# Reading an antibody interface on a cupredoxin domain

The surface covered here is a patch of strands and loops where greasy residues sit among positively charged ones. It belongs to a cupredoxin domain-containing protein from Alphaproteobacteria. The binder is an antibody Fv, a heavy and a light variable domain. Every structure and every binding outcome below is computed; none is measured.

Target: MAFGVCAAWAADTVTVSQSRRVFDPPQIDIVRGTTVRFVNDDGRLLHQVYTSSPTFSFDSGEQKPGATVEARFDKPGTFTVLCGIHPKMRLSVTVR

Starting binder: VH: EVQLQQSGAELVRPGALVKLSCKASGFNIFGFTIHWVKQRPEQGLELIGWIIVGAGNAIYDPKFQDKASITADTSSNTAYLQLSSLTSEDTAVYYCARLSSRSYDYWGQGTTLTVSS VL: DIKMTQSPSSMSASLGESVTITCKASRDISDYLSWYQQKPWKSPKTLIYYADKLQDGVPSRFSGSGSGQDYSLTISSLESDDTATYYCLQYDEFPWTFGSGTKLELK

A model of the two together, with the target as the first chain:
Amino acid sequence: MAFGVCAAWAADTVTVSQSRRVFDPPQIDIVRGTTVRFVNDDGRLLHQVYTSSPTFSFDSGEQKPGATVEARFDKPGTFTVLCGIHPKMRLSVTVR
Amino acid sequence: EVQLQQSGAELVRPGALVKLSCKASGFNIFGFTIHWVKQRPEQGLELIGWIIVGAGNAIYDPKFQDKASITADTSSNTAYLQLSSLTSEDTAVYYCARLSSRSYDYWGQGTTLTVSS
Amino acid sequence: DIKMTQSPSSMSASLGESVTITCKASRDISDYLSWYQQKPWKSPKTLIYYADKLQDGVPSRFSGSGSGQDYSLTISSLESDDTATYYCLQYDEFPWTFGSGTKLELK
């Protein structure tokens, strides 16, 4: 393919489930440009997936049961992803 | 030492608007979640909502969706609660609190708001 | 919204006694329950988080127990300084909701 386009890969997409008040898997290792899909698989619970750091922040707001929220991780480092409703919920995202 | 210093007591008329402040010292509020809690003697404690500072979003208990606005200013290390269309039902003590992964680890001293004609 | 039924609403007790305060949630809250102490003219202070975990700096005579819908705070060896109002909070289902409080007075 002559374009070598940054958009040529179908976007590495990694899915993380929010079920039983945990992120599953609880840690992921990804490369820059990966999109993470957060799926609220907790039948009746509202979640709020977020990270807040100097280089990258996102916040889903209210994440209703069944909702999918996507975030693209473009910066290298380790990010702690949390739930604004359930403070014990923690996901470690390492970005290469 | 970590502290949350709230603004002084307010006496306001019905229909007015007020903005209460919660200044942090001993830590940078960027990256923390600040909650606002209302307390009336007969109704006890009620969550108003919170802001995740740095991400910029605020979440509100539906009862306060049309009453409250929660913001933060990282340059002044301060969170704010704005209350609009004040009525006697808004007469209360208002607390800010910092959320940790466990629970609220620090509380402000409270601000008394009195709405009287 | 989850209703938190806290009881009793008030109580008196003697120094050295043990007392138990209860909160019942209208649904299972999976141990997402905390207990707060509020002394007169003061802001609340966390005692217990996640149903039974003792907050740093809180004396071990405070203990939390329970699961599912039924939770308790026990204060053993009561001291005069324990005169306060005690609140539970569920933080499993949004919106977070407090119990109505238990006012404890020492005789």
């Amino acid at each position: 393919m002559a374009f070598g386009v940054c958009a040529a890969w179908a976007a590495d997409t990694v899915t993380v489930s929010q079920s039983r008040r945990v992120f599953d898997p609880p840690q992921i290792d990804i490369v820059r440009g990966t999109t993470v899909r957060f799926v609220n698989d907790d039948g009746r619970l509202l979640h709020q997936v977020y990270t807040s750091s100097p280089t990258f922040s996102f916040d889903s707001g209210e994440q209703k049961p069944g909702a999918t929220v996507e975030a693209r991780f473009d910066k290298p480092g380790t990010f702690t992803v949390l739930c604004g409703i359930h403070p014990k919920m923690r996901l470690s995202v390492t970005v290469r | 030492e970590v502290q949350l210093q709230q603004s002084g007591a307010e006496l306001v008329r019905p229909g007015a608007l007020v903005k209460l402040s919660c200044k942090a010292s001993g830590f940078n509020i960027f990256g923390f979640t600040i909650h606002w809690v209302k307390q009336r003697p007969e109704q006890g404690l009620e969550l108003i909502g919170w802001i995740i500072v740095g991400a910029g979003n605020a979440i509100y208990d539906p009862k306060f969706q049309d009453k409250a606005s929660i913001t933060a200013d990282t340059s002044s290390n301060t969170a704010y609660l704005q209350l609009s269309s004040l009525t006697s039902e808004d007469t209360a003590v208002y607390y800010c609190a910092r959320l940790s992964s466990r629970s609220y680890d620090y509380w402000g001293q409270g601000t008394t708001l009195t709405v009287s004609s | 919204d989850i209703k938190m039924t806290q009881s009793p609403s008030s109580m008196s007790a003697s120094l050295g006694e043990s007392v138990t305060i209860t909160c019942k949630a209208s649904r299972d809250i999976s141990d997402y329950l905390s207990w707060y102490q509020q002394k007169p003219w003061k802001s609340p202070k966390t005692l217990i988080y996640y149903a039974d975990k003792l907050q740093d700096g809180v004396p071990s005579r405070f203990s939390g127990s329970g699961s599912g819908q039924d939770y308790s705070l026990t204060i053993s060896s009561l001291e005069s300084d324990d005169t306060a109002t005690y609140y539970c909070l569920q933080y499993d289902e949004f919106p977070w909701t407090f119990g109505s409080g238990t006012k404890l007075e020492l005789k």

Residues are numbered sequentially along each chain. In the starting model, the heavy chain covers the target's Y50, S52, S53, Q48 and G61, while the light chain covers R21, R44, H86 and K88. The two meet around I85 and P87.

Each mutant is built on the reference, the best design so far, and replaces it only if predicted to bind better.

## 1. Heavy 50 and 100, light 30

Relative to the reference, is the mutant with W to Y at heavy position 50, S to M at heavy position 100 and S to D at light position 30 a tighter or a looser binder? Heavy W50, in CDR-H2, hydrogen-bonds to the target's Q48 and lies against G84 and I85. Heavy S100 (CDR-H3) grazes P87, and light S30 (CDR-L1) hydrogen-bonds to R21.

Looser, by a large predicted margin, so the reference stands. The model offers no dependable placement, and so no new contacts to read. Tyrosine's smaller ring may cover less of I85, but the three mutations share the blame.

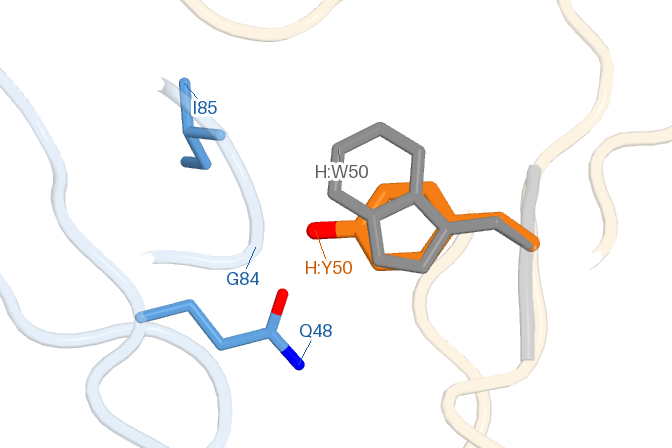
Heavy W50Y beside target residues Q48, G84 and I85, with the old side chain gray, the new one orange, the target blue, and the mutant laid onto the earlier pose. In every panel, a dashed line is a polar contact in that particular model; the text goes by what most predictions agree on, which may be fewer bonds.

## 2. Heavy 52, light 30 and 32

Would you expect I to K at heavy position 52, with S to D at light position 30 and Y to Q at light position 32, to loosen the hold on the target? Heavy I52 (CDR-H2) rests on the target's Y50. Light S30 bonds to R21, and light Y32 (CDR-L1) covers R21 and H86.

Yes, the predicted hold loosens greatly, and the mutant is dropped. Again no reliable pose emerges. One plausible factor is that lysine puts a charge where a greasy side chain met an aromatic ring.

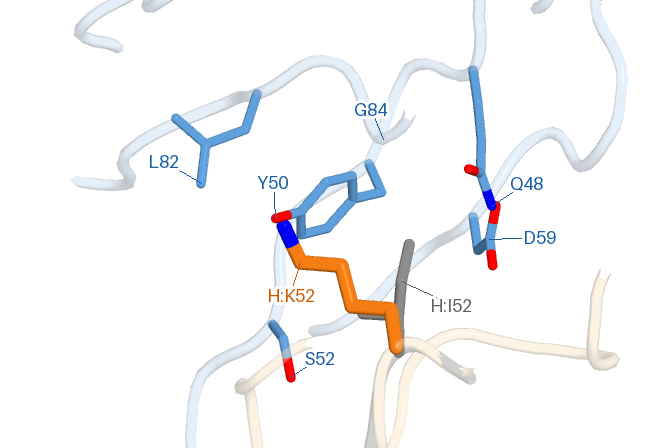
Heavy I52K near target residues Q48, Y50 and D59, with the mutant laid onto the earlier pose.

## 3. Heavy 55, light 32 and 96

Does the mutant with A to P at heavy position 55, Y to F at light position 32 and W to F at light position 96 hold on more tightly? Heavy A55 (CDR-H2) lightly brushes S52, S57, F58 and D59. Light Y32 covers R21 and H86, and light W96 (CDR-L3) sits on I85.

Seemingly not; its predicted grip is far looser, and the reference is unchanged. The placement is too uncertain to give contacts. Phenylalanine keeps the ring at position 32 but loses the polar hydroxyl, which may matter beside R21 and H86.

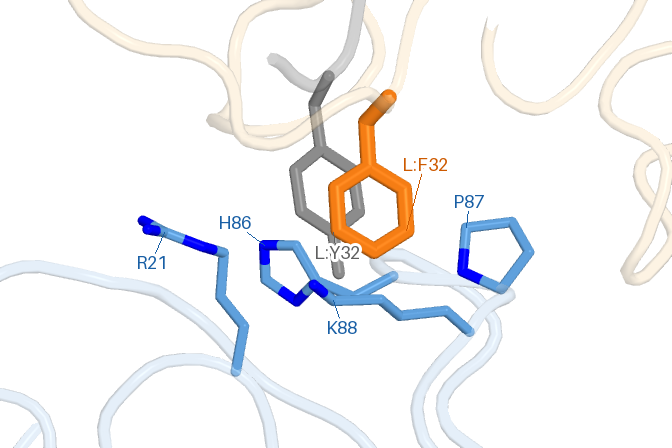
Light Y32F near target residues R21, H86, P87 and K88.

## 4. Heavy 55, light 30

I only have budget for mutants that improve binding. Does A to P at heavy position 55 with S to Y at light position 30 qualify? Heavy A55 makes only light contact with S52, S57, F58 and D59, while light S30 bonds to R21.

It qualifies: predicted binding goes up, and both mutations carry forward into a new reference. P55 now sits firmly against the same four residues. Y30 gives up the hydrogen bond but still covers R21, perhaps with more surface, since tyrosine is larger. The gain belongs to the pair.

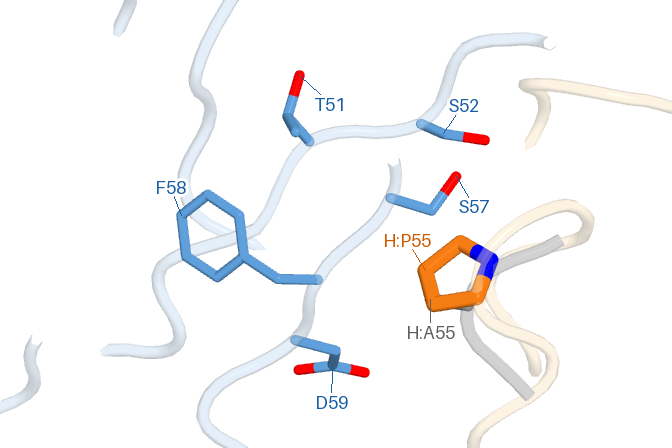
Heavy A55P beside target residues S52, S57, F58 and D59.

## 5. Heavy 59, light 27 and 91

Is the mutant with I to T at heavy position 59, R to I at light position 27 and Y to H at light position 91 a stronger binder than the reference? Heavy I59 (CDR-H2) covers Q48, G61 and E62. Light R27 (CDR-L1) lies near R44, a like charge, and light Y91 (CDR-L3) rests on P87.

No, it is predicted to be far weaker, and it is set aside. T59 only grazes Q48, I27 finds no lasting partner, and H91 touches I85, H86 and P87 lightly. Smaller side chains at 59 and 91 probably bury less surface.

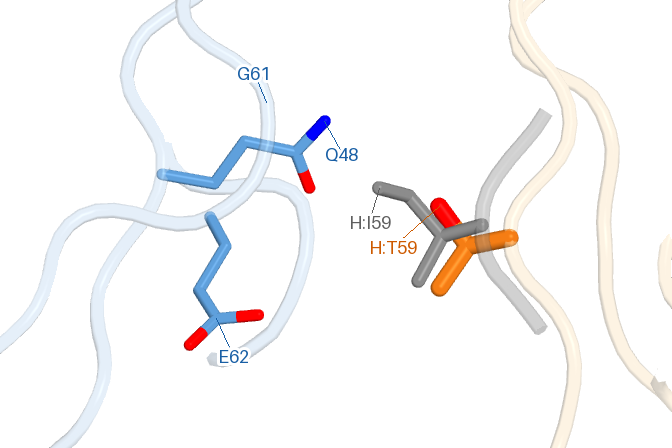
Heavy I59T near target residues Q48, G61 and E62.

## 6. Heavy 52 and 101, light 94

Is the mutant with I to N at heavy position 52, S to L at heavy position 101 and F to Y at light position 94 tighter or looser than the reference? Heavy I52 rests on the target's Y50, heavy S101 (CDR-H3) skims P87 and K88, and light F94 (CDR-L3) covers L46 and I85.

Much looser, by prediction, so nothing carries forward. N52 gains hydrogen bonds to Q48 and D59, and L101 reaches L82 and R90. However, heavy W50 loses its bond to Q48, and Y94 no longer covers I85. New polar contacts apparently don't repay what is lost.

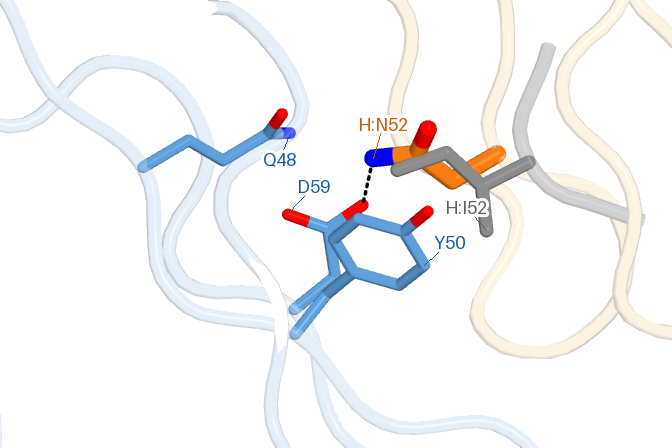
Heavy I52N near target residues Q48, Y50 and D59.

## 7. Heavy 57 and 101, light 53

Would you expect N to S at heavy position 57, S to M at heavy position 101 and K to N at light position 53 to loosen the hold? Heavy N57 (CDR-H2) hydrogen-bonds to D59, S101 skims P87 and K88, and light K53 (CDR-L2) has no steady contact.

No, the predicted hold is about the same, and the reference stays. S57 keeps the bond to D59, M101 moves onto R90, and N53 still touches nothing steadily. Serine, also polar, seems able to stand in for asparagine.

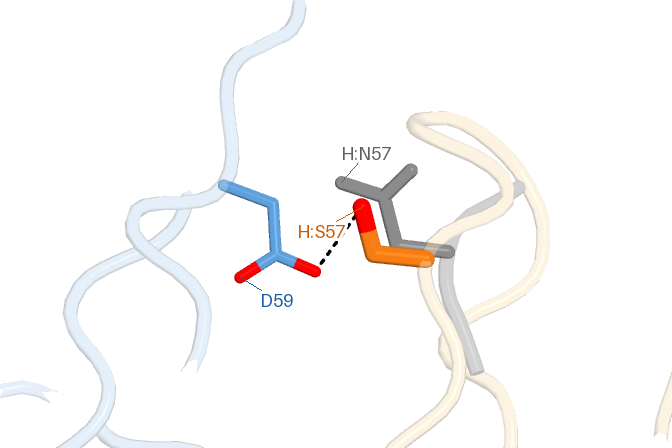
Heavy N57S beside target residue D59.

## 8. Heavy 30 and 100, light 94

Does the mutant with F to I at heavy position 30, S to Y at heavy position 100 and F to A at light position 94 hold on more tightly? Heavy F30 (CDR-H1) lies on S53 and P54, S100 grazes P87, and light F94 covers L46 and I85.

Seemingly not; the predicted grip loosens severely, and the mutant is discarded. No trustworthy pose is available. Two aromatic rings are gone, and alanine in particular leaves little to cover L46 and I85.

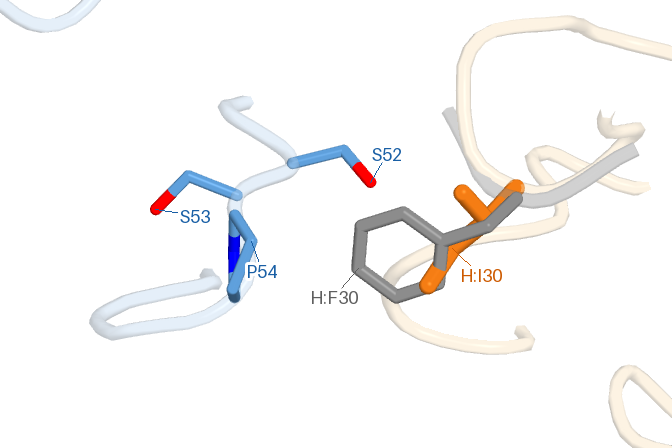
Heavy F30I near target residues S52, S53 and P54, with the mutant laid onto the earlier pose.

## 9. Heavy 31 and 101

With budget only for improvements, does G to F at heavy position 31 with S to M at heavy position 101 qualify? Heavy G31 (CDR-H1) just touches S52, and S101 skims P87 and K88.

It doesn't; predicted binding drops sharply, and the reference remains. The binder shifts to a different pose, with F31 on L46, E62 and I85, and M101 on F58 and S60. Since M101 was tolerated in mutant 7, the bulk of F31 is the likelier cause.

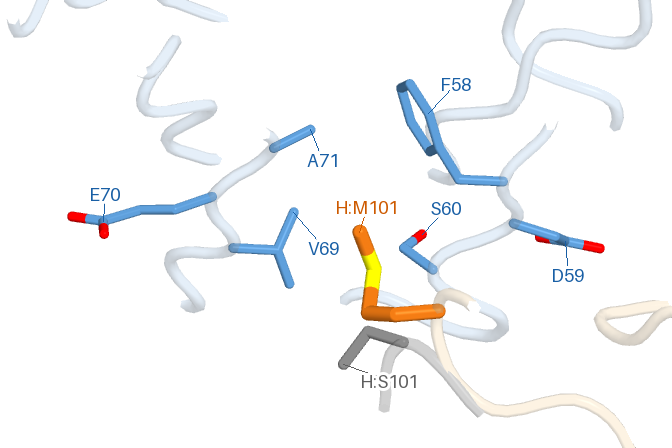
Heavy S101M near target residues F58, D59 and S60, with the old binder laid onto the new pose.

## 10. Heavy 50 and 53, light 32

Is the mutant with W to I at heavy position 50, V to Y at heavy position 53 and Y to E at light position 32 stronger than the reference? Heavy W50 bonds to Q48 and covers G84 and I85. Heavy V53 (CDR-H2) makes a backbone hydrogen bond to S52, and light Y32 covers R21, H86 and K88.

No, it is predicted to be far weaker and goes no further. With no dependable pose, the contacts can't explain why. Isoleucine does lack the tryptophan's aromatic surface and its means of hydrogen bonding to Q48.

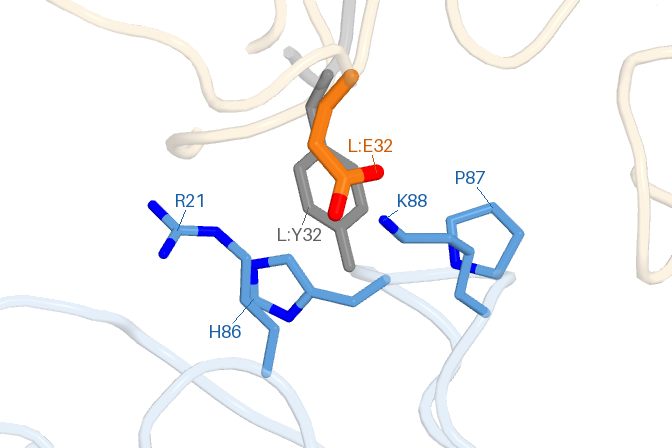
Light Y32E near target residues R21, H86, P87 and K88.

## 11. Heavy 33, 57 and 102

Is the mutant with T to P at heavy position 33, N to S at heavy position 57 and R to E at heavy position 102 tighter or looser? Heavy T33 (CDR-H1) grazes the target's Y50, N57 bonds to D59, and R102 (CDR-H3) has no steady partner.

Tighter, by prediction, and all three mutations join the reference. E102 now lies against P87 and K88, where its negative charge should suit the lysine. P33 still only grazes Y50, S57 merely brushes D59, and light Y50 loses its bond to K88's backbone. The credit remains shared.

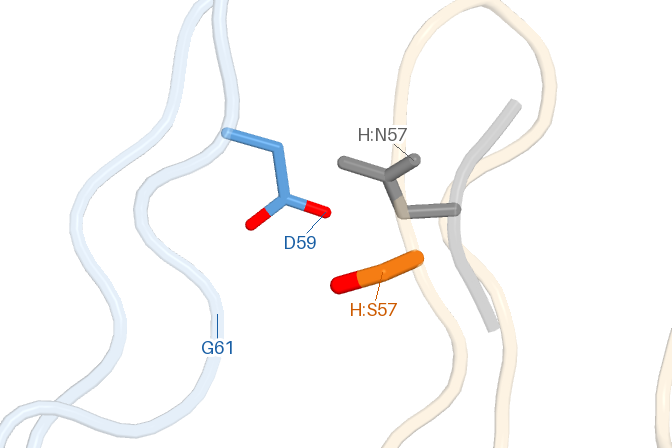
Heavy N57S near target residues D59 and G61.

## 12. Heavy 33, light 91

Would you expect P to L at heavy position 33 with Y to L at light position 91 to loosen the hold? Heavy P33 grazes the target's Y50, and light Y91 rests on P87.

Yes, the predicted hold loosens greatly, so the reference is kept. L33 makes fuller contact with Y50 and G84, but L91 only skims I85 and H86. Heavy W50 loses G84, and heavy L99 loses P87. A bulkier residue at 33 may disturb its neighbors.

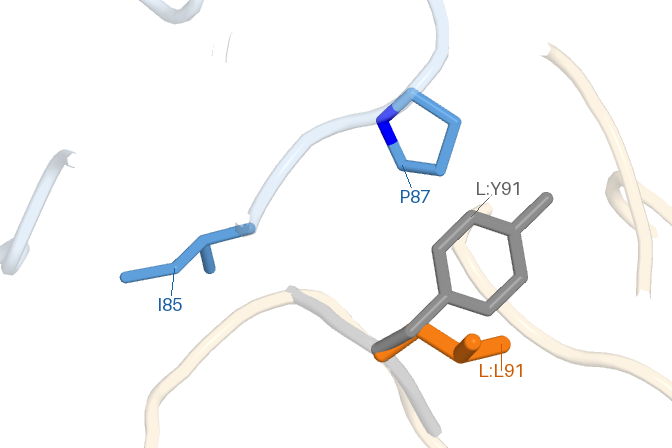
Light Y91L near target residues I85 and P87.

## 13. Heavy 101, light 91

Does the mutant with S to L at heavy position 101 and Y to R at light position 91 hold on more tightly? S101 grazes P87, and light Y91 rests on it.

Seemingly not; the predicted grip is far looser, and both mutations are dropped. R91 still covers P87 and L101 skims P87 and R90, but heavy W50 loses G84 and light F94 loses I85. Arginine also replaces an aromatic ring with a charge, a likely poor trade against proline.

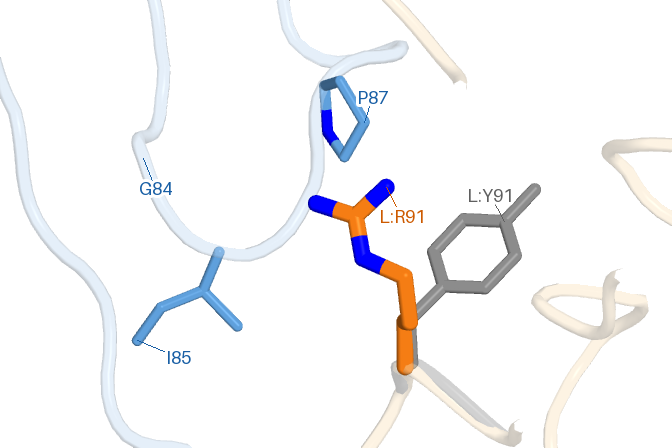
Light Y91R near target residues G84, I85 and P87.

## 14. Heavy 55, light 93

Does P to Q at heavy position 55 with E to Y at light position 93 qualify as an improvement? Heavy P55 sits on S57, and light E93 (CDR-L3) forms a salt bridge with R44.

It doesn't; predicted binding is about flat, and the reference stays. Q55 keeps S57, while Y93 trades the salt bridge for contact with L45. That greasy contact may offset the lost charge pairing.

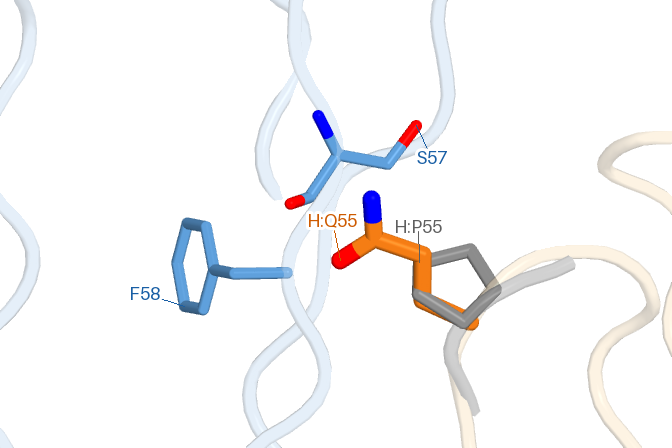
Heavy P55Q near target residues S57 and F58.

## 15. Heavy 31, light 32 and 93

Is the mutant with G to R at heavy position 31, Y to W at light position 32 and E to D at light position 93 stronger than the reference? G31 touches S52 lightly, light Y32 covers R21 and H86, and light E93 pairs with R44.

No, it is predicted to be much weaker and is rejected. R31 finds no steady partner, W32 covers R21, H86 and K88, and D93 swaps R44 for L45. Mutant 14 lost the same salt bridge without a predicted penalty, so that loss alone is an unlikely explanation.

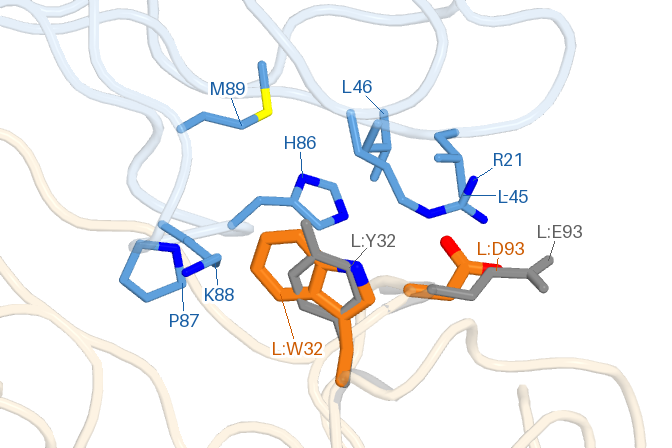
Light Y32W and E93D near target residues R21, L45, H86 and K88.

## 16. Heavy 30, light 27

Is the mutant with F to L at heavy position 30 and R to S at light position 27 tighter or looser than the reference? Heavy F30 lies on S53, and light R27 sits against R44 despite the like charge.

Looser, by a plain predicted margin, so the reference holds. Neither L30 nor S27 keeps a steady contact. Removing a like charge might have been expected to help, so losing the aromatic ring at 30 is the likelier cost.

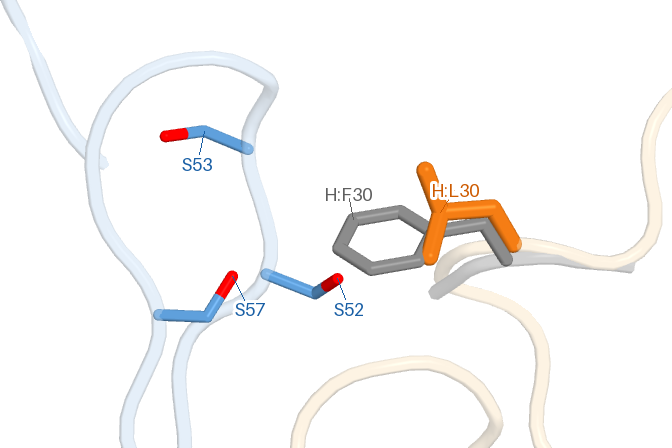
Heavy F30L near target residues S52, S53 and S57.

## The final design and what this target wants

The best design is the reference set by mutant 11. It carries heavy P33, P55, S57 and E102 and light Y30, and is predicted to bind far more strongly than the start.

Final binder: VH: EVQLQQSGAELVRPGALVKLSCKASGFNIFGFPIHWVKQRPEQGLELIGWIIVGPGSAIYDPKFQDKASITADTSSNTAYLQLSSLTSEDTAVYYCARLSSESYDYWGQGTTLTVSS VL: DIKMTQSPSSMSASLGESVTITCKASRDIYDYLSWYQQKPWKSPKTLIYYADKLQDGVPSRFSGSGSGQDYSLTISSLESDDTATYYCLQYDEFPWTFGSGTKLELK

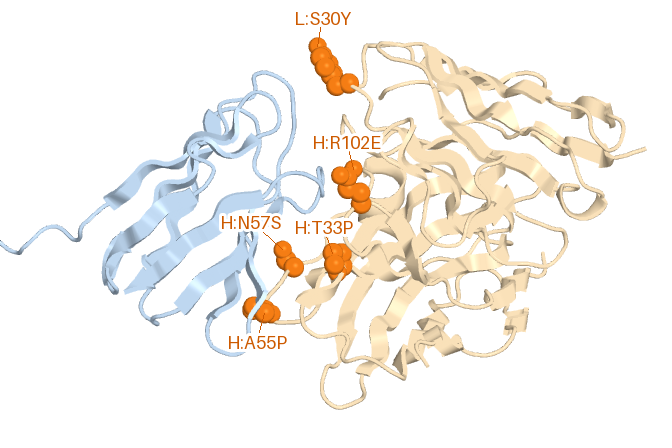
The whole final complex, with the target pale blue, the binder pale orange, and side chains that differ from the start shown as orange spheres.

The predictions favor large, mostly greasy or aromatic side chains at the core: heavy W50 over Q48, G84 and I85, heavy I52 on the target's Y50, heavy I59 on Q48, G61 and E62, and light F94 and W96 around I85. Heavy F30 on S53 and light Y91 on P87 also look best left aromatic. Light Y32, over R21 and H86, seems to want tyrosine itself, as F, Q, E and W all appear only in much weaker mutants.

Around this core, charge and polarity help. Light D92 pairs with R21, and E102 suits K88. Light Y30 covers R21 in the improved designs, while D30 appears only in failures.

Heavy positions 55 and 57 look forgiving, and light E93 can become tyrosine without clear predicted loss when Q55 comes with it. The predictions advise against bulk at heavy G31, leucine at heavy 33, and polar or charged replacements at heavy 52. Every mutant combines mutations, so these remain leanings, not proofs.